The target was the His-Xaa-Ser system radical SAM maturase HxsC, from bacteria.

Target sequence: MGAKGSFYETLQGLHNLALLGQPVGLRTILHALTIKRLTQYAAFVYQNLPFVFQVAFMGMETRGLASKNLAQLWVDPYDYQEQLAHAVLFLARRLVPVSIYNHQLCLLPRELWPYARKSITDWKQSYPPACETCTQREACGGVFGTGEKHSAFLHPIP

Starting minibinder sequence: MLSKEQIKEFAEAMKKELENNELFDKYYPDYDNEEVIDEYTGEKNYRFLFLFEDFLFLVYVRL

The predicted pose of the binder on its target:
């Protein structure tokens, strides 16, 4: 009862921000709990929040939000490629602006590469030794932070 | 357009909805609503959490 009423009021609030001309964007961090529901999340956004100026899917940072539970939340990006592709393409086909942040191109199906964005904060980007010969290094955002944790499947794209 | 204070009031109401939420309490214990510079656009936003069932996602409101 309370959760239902609270959810509706929250959703109405987001609609009201848009009605008053306030640009609203959405972002989710890709981790163990969120990857289970990406398709449902994408459908929810399209059905209820089509007014957002962007939906961004963001790779988990080792020093970002939720990082204190890294051991429980971390999922190697190699392991959720299909879930991510399904959610991104669902939104893109429905003309909802979508981006992928903090994510390496070698861990994305090629059809997702147009949605990947580099941070404008280039001093935070690092490129592990495996990336030294990668042909896509210039377009790839690399690994955020100090490179303390990253995919075991990072590899140079020939 | 809403004032910054009105946006903050809305965001605090959303945060109150997370009171006693197990996902929030366990996985986001140090979270707070805050003004941020988006590292991908350079634009100033106010950032807060929105709850959808058992899924938490971030809302960025352009300031």
């Amino acid at each position: 009862m309370g959760a239902k009423g609270s959810f509706y009021e929250t959703l109405q609030g987001l609609h009201n921000l848009a009605l008053l001309g306030q640009p609203v964007g959405l972002r989710t961090i890709l981790h163990a709990l969120t990857i289970k529901r990406l398709t449902q999340y994408a459908a929810f956004v399209y059905q209820n929040l089509p007014f957002v100026f962007q939906v961004a899917f963001m790779g988990m940072e080792t020093r970002g939000l939720a990082s204190k539970n890294l051991a429980q939340l971390w999922v190697d990006p190699y392991d959720y490629q299909e879930q991510l592709a399904h959610a991104v393409l669902f939104l893109a086909r429905r003309l909802v602006p979508v981006s992928i942040y903090n994510h390496q191109l070698c861990l994305l199906p090629r059809e997702l590469w147009p949605y990947a964005r580099k941070s404008i904060t280039d001093w935070k980007q690092s490129y592990p030794p495996a990336c030294e010969t990668c042909t896509q290094r210039e377009a790839c955002g690399g690994v955020f932070g100090t490179g303390e944790k990253h995919s075991a499947f990072l590899h140079p794209i020939p | 357009m809403l004032s910054k204070e009105q946006i903050k009031e809305f965001a605090e109401a959303m945060k109150k909805e997370l009171e006693n939420n197990e996902l929030f309490d366990k996985y986001y214990p140090d979270y707070d609503n805050e003004e941020v510079i988006d590292e991908y656009t350079g634009e100033k936003n106010y950032r807060f959490l929105f709850l959808f069932e058992d899924f938490l996602f971030l809302v960025y409101v352009r300031l």

All structures and binding changes here were computed by a structure prediction model, and none were measured.

## Step 1: L2N and R62Q

For the L2N/R62Q variant, the interface with the target was predicted to bind better. Near the binder's N-terminus, N2 gave up the leucine's contacts with target L17, L20 and Q22. At the end of the binder's third strand, Q62 kept the backbone pairing with target P23 but no longer reached target F53. These losses did not explain the gain. Both edits were carried forward as the baseline.

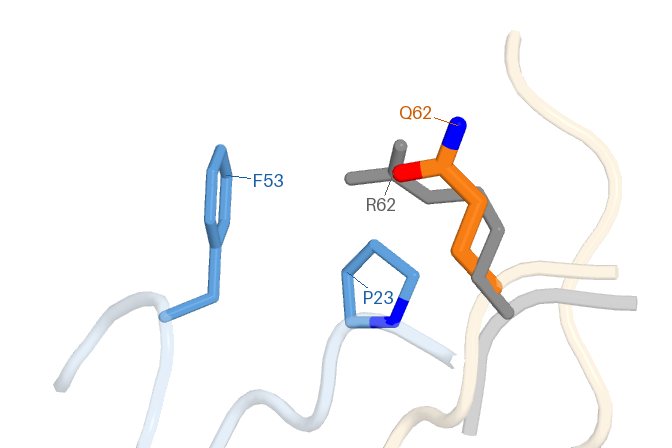
R62Q near target P23 and F53, with the old side chain in gray, the new one in orange and target residues in blue. In every panel, a dashed line is a polar contact in that particular model; the discussion ignores those that don't recur across predictions.

## Step 2: Y60Q and V61I

With Y60Q and V61I applied to the binder, predicted binding went down. In the third strand, Q60 stayed paired with target G25 and added a hydrogen bond to target R27. I61 extended from target Q22 to L17 and V24. Despite the added contacts the edits were dropped; losing an aromatic ring against the arginine may have mattered.

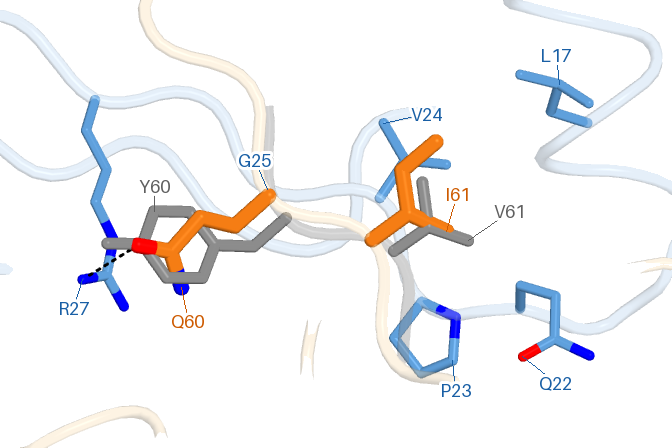
Y60Q and V61I beside target L17, Q22, V24, G25 and R27.

## Step 3: E39M and Y40Q

The E39M/Y40Q variant showed far poorer predicted binding. Binder loop residue E39 had made backbone hydrogen bonds to target S119 and I120 and a salt bridge with K124, whereas M39 only rested against target T121. Q40 hydrogen-bonded to target S119 but lost the tyrosine's contacts with R117, K118 and the N102 backbone. This loop appeared to be an anchor, and the baseline kept both residues.

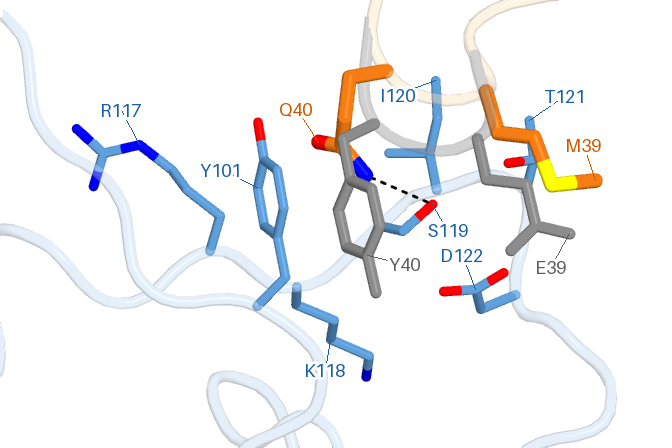
E39M and Y40Q beside target Y101 and R117 through D122.

## Step 4: Y28H and F48I

The Y28H/F48I form of the binder was predicted to grip the target less tightly. Y28, in a binder loop, had hydrogen-bonded to target H31, and F48, in the second strand, had lain against target L14. Neither smaller replacement kept a steady contact, probably for lack of reach. The baseline stood.

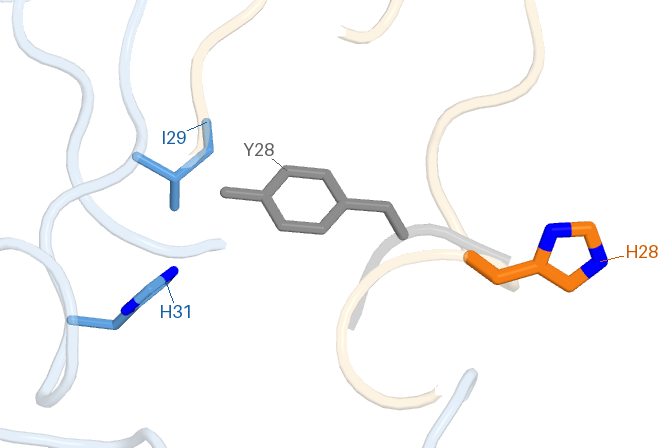
Y28H near target I29 and H31.

## Step 5: Y40L and F52Y

For the Y40L/F52Y variant, the modelled interface bound worse. Binder L40 touched target R27 and Y101 but left the R117–S119 loop, and it had no hydroxyl to offer the target N102 backbone. Y52, in the second strand, met target F7 and F44 just as the phenylalanine had. Position 40 was therefore the likelier cause, and neither edit was kept.

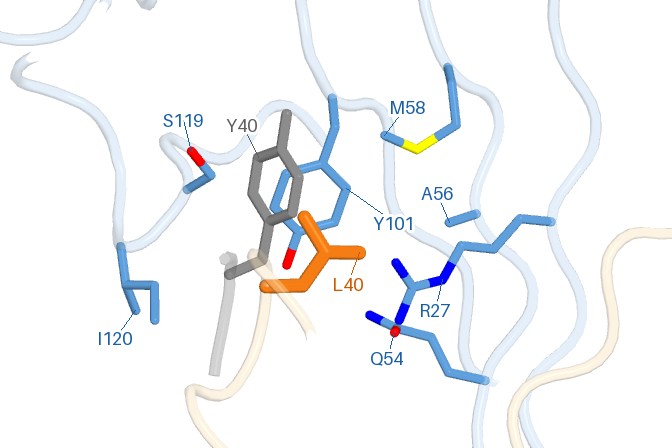
Y40L among target R27, M58, Y101, S119 and I120.

## Step 6: D38G and E39L

When D38G and E39L were applied, predicted binding fell steeply. The model could not place this variant reliably, so its contacts were unknown. The edits removed the binder's first-strand salt bridge from D38 to target R27 and the one from E39 to target K124. Glycine may also have loosened the approach to the loop. Both were discarded.

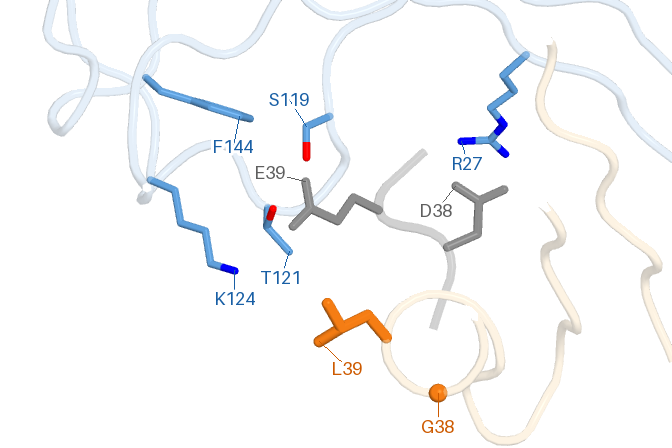
D38G and E39L laid onto the earlier design's pose, near target R27, S119, T121 and K124.

## Step 7: E17D and F52W

The E17D/F52W variant showed better predicted binding. In the binder's first helix, E17 had only grazed target S6, and D17 made no steady contact. W52 retained target F7 and F44 and also reached R37, Q40 and Y41. The larger indole plausibly covered more of this aromatic-rich patch, although it was not tested alone. The pair joined the baseline.

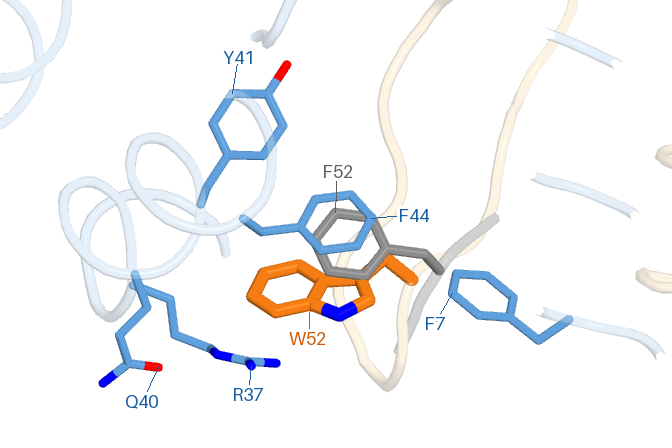
F52W against target F7, R37, Q40, Y41 and F44.

## Step 8: E39S and L58V

The E39S/L58V form was predicted to hold the target far less tightly. Binder S39 kept the backbone bonds to target S119 and I120, but its link to K124 became an ordinary hydrogen bond. In the third strand, V58 stayed paired with target R27 but fell short of I29. Lost charge pairing and thinner packing may both have contributed, and the baseline was unchanged.

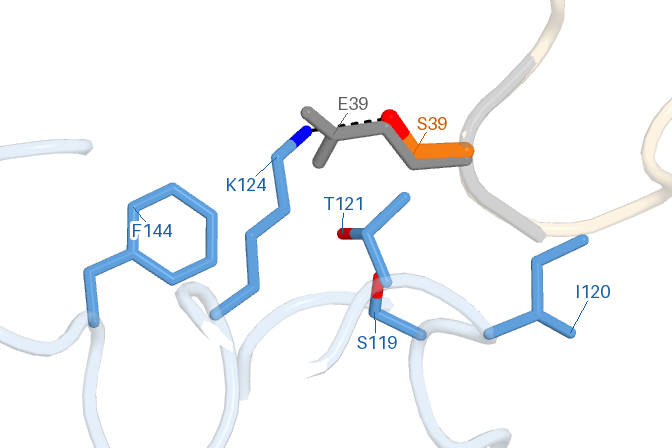
E39S beside target S119, I120, T121 and K124.

## Step 9: E39T and V61N

For the E39T/V61N variant, the interface was predicted to bind much worse. No trustworthy pose emerged. Threonine removed the binder's charge partner for target K124, and asparagine put a polar residue of low strand propensity where valine had met target Q22. Either could have been responsible, and neither was kept.

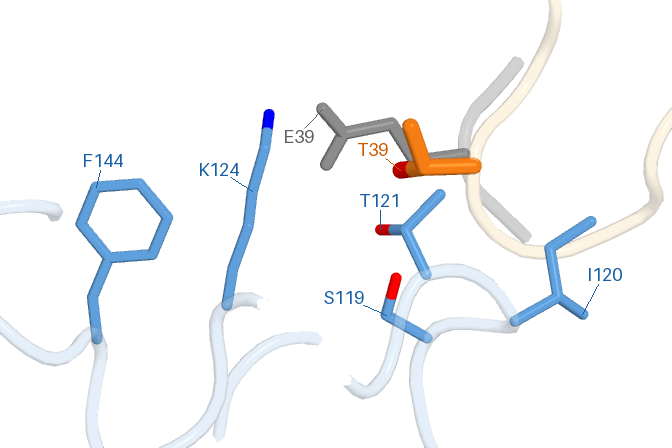
E39T near target S119, I120, T121 and K124.

## Step 10: G42F and Q62N

With G42F and Q62N in place, expected binding went down. F42, in the binder's second strand, leaned on target I120, which glycine had scarcely met. N62 stayed paired with target P23 but lacked the backbone bond to target Q22 that Q62 made in the current baseline. Binder Y40 also lost target M58, so the new ring may have disturbed the nearby loop. The edits were set aside.

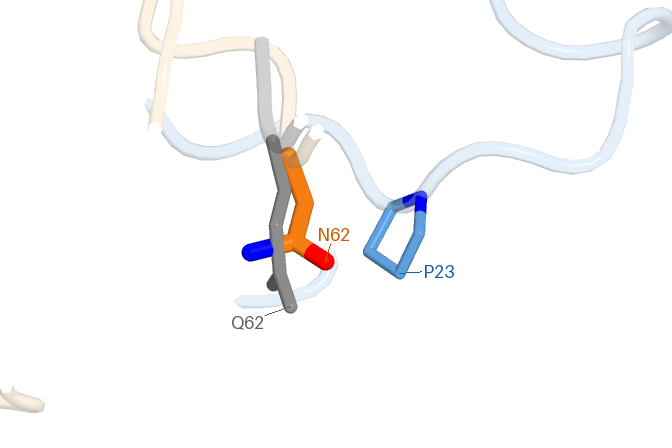
Q62N beside target P23.

## Step 11: F55I and Q62R

The F55I/Q62R variant showed essentially unchanged predicted binding. In the binder's third strand, F55 had touched target T28, T34, R37 and Y41, while I55 kept only Y41. R62 held the pairing with target P23 without the bond to Q22. The contacts did not explain why these losses were tolerated. With nothing gained, the baseline stayed.

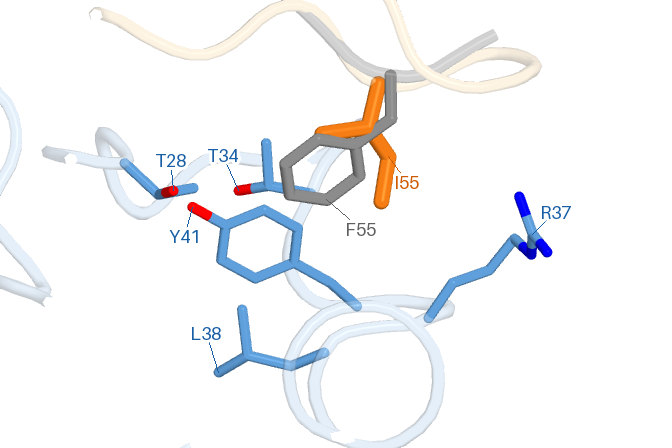
F55I near target T28, T34, R37, L38 and Y41.

## Step 12: L51F and E53L

The L51F/E53L form was predicted to grip the target much less tightly. In the binder's second strand, L51 had brushed target F7, and F51 found no steady partner. In the following turn, L53 had only a backbone hydrogen bond to target R37 in place of the glutamate's salt bridge. Binder W52 also slipped off target R37 and Q40, suggesting that the whole turn had shifted. Both edits were dropped.

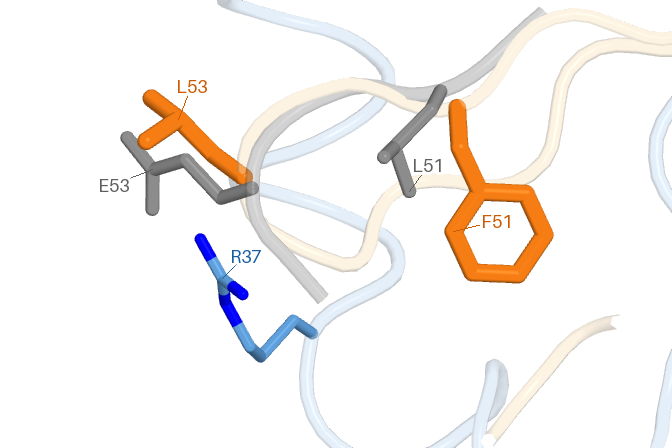
L51F and E53L near target R37.

## Step 13: F10K and M14L

For the F10K/M14L variant, the computed interface bound worse. In the binder's first helix, F10 had covered target T10, G13, L14 and L17. K10 left that largely nonpolar surface for a salt bridge with target E9, while binder L14 spread over target S6, F7 and T10. An exposed charge pair probably repaid little of the lost burial. The baseline stood.

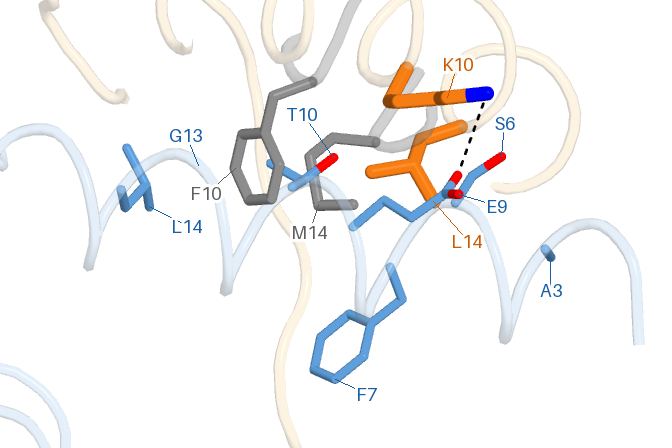
F10K and M14L along target S6, F7, E9, T10, G13 and L14.

## Step 14: Y31I and E39K

When Y31I and E39K were applied, predicted binding stayed about flat. In a binder loop, I31 traded the tyrosine's faint contact with target I29 for packing on L65. K39 lost the salt bridge to target K124 but formed one with target E61, which had sat uncomfortably near the glutamate. It kept the backbone bonds to target S119 and I120 and added T121. Either charge thus seemed able to find a partner here, but the edits were not adopted.

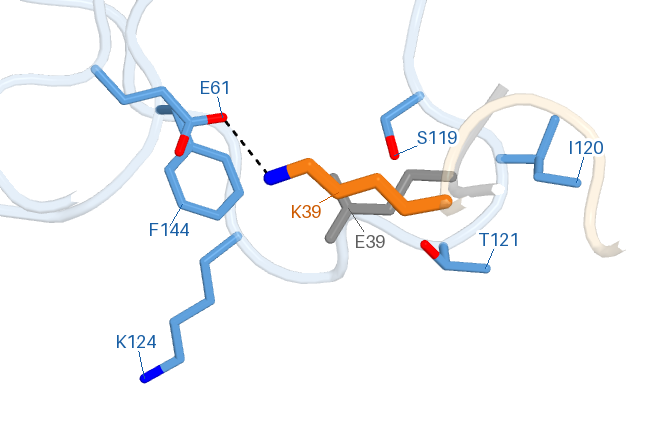
E39K among target E61, S119, I120, T121 and K124.

## Step 15: E39S and F50A

The E39S/F50A variant showed poorer predicted binding. Binder S39 again held the backbone bonds to target S119 and I120, this time with no link to K124. In the second strand, F50 had sat against target F7, T10 and L14, and alanine kept none of these, likely leaving a gap. Neither edit was carried forward.

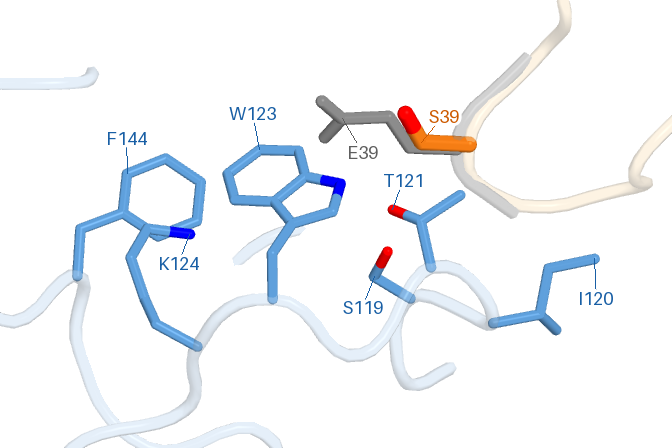
E39S near target S119, I120, T121, W123 and K124.

## Step 16: F10L and D54E

The F10L/D54E form was predicted to grip the target less tightly. Binder L10 met the same target residues as the phenylalanine: T10, G13, L14 and L17. In the turn, E54 only skimmed target R37, as D54 had. The contacts offered no clear explanation, though leucine may have covered the helix less fully. The baseline was retained.

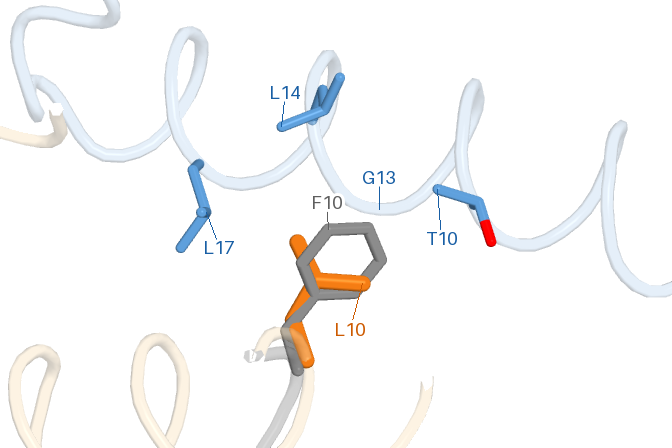
F10L against target T10, G13, L14 and L17.

## Step 17: L51F and L58I

For the L51F/L58I variant, the interface was predicted to bind worse. Binder I58 preserved the leucine's contacts with target R27 and I29, and F51 again had no steady partner. Binder W52 lost target R37, Q40 and Y41, while F55 moved onto target Q40 and F44. Step 12 had shown a similar rearrangement, hinting that F51 unsettled the tryptophan. Both edits were left out.

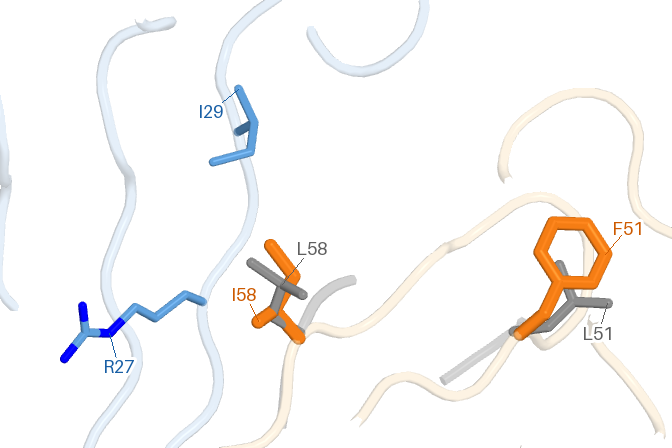
L51F and L58I, with target R27 and I29.

## Step 18: F55L and Q62Y

With F55L and Q62Y applied, predicted binding went down. Binder L55 kept target T34 but lost T28, R37 and Y41. Y62 preserved the backbone bonds to target Q22 and P23 and added V24, while the binder's F10 lost target L14 and L17. Since I55 had retained target Y41 in step 11, that contact may have mattered, but the paired edits left this open. The baseline stayed.

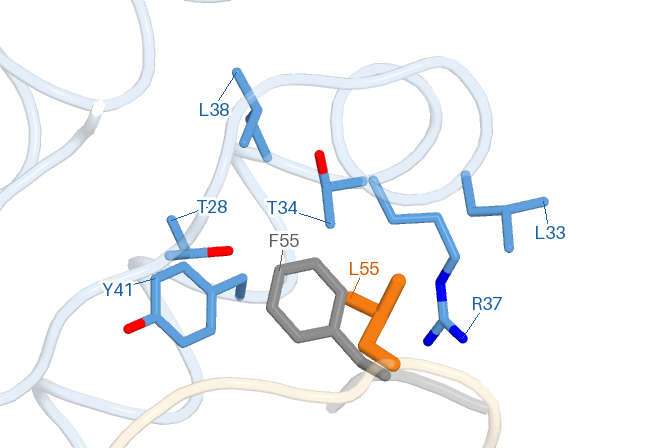
F55L near target T28, T34, R37 and Y41.

## The best design and what the predictions favored

The best design was the step 7 baseline, carrying L2N, E17D, F52W and R62Q. It was predicted to bind far better than the start, with a confidently modelled interface.

Final sequence: MNSKEQIKEFAEAMKKDLENNELFDKYYPDYDNEEVIDEYTGEKNYRFLFLWEDFLFLVYVQL

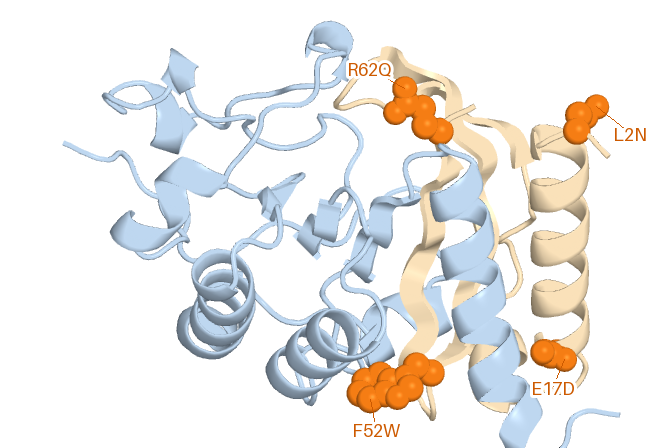
The final complex, with the target in pale blue, the binder in pale orange and the side chains that differ from the start as orange spheres.

Because edits came in pairs, the preferences at single positions remained inferences. The predictions favored a binder strand whose backbone paired with target R27, G25 and P23 through L58, Y60 and Q62. Beside it, they favored large hydrophobic side chains on the target's helices: binder F10 and F50 around target T10 and L14, and W52 against target F7, Y41 and F44. Binder F57 also lay against that last pair but was never varied.

At the target's R117–K124 stretch, the predictions favored tyrosine at binder position 40, which supplied both a ring and a hydrogen bond, and a long, charged side chain at 39. Glutamate there paired with target K124, and lysine appeared tolerable by pairing with target E61. Acidic binder residues at 38 and 53 complemented target R27 and R37.

The predictions argued against uncharged residues at binder position 39, replacing Y40, shrinking F10 or F50, removing the acids at 38 and 53, and placing phenylalanine at 51 next to the tryptophan.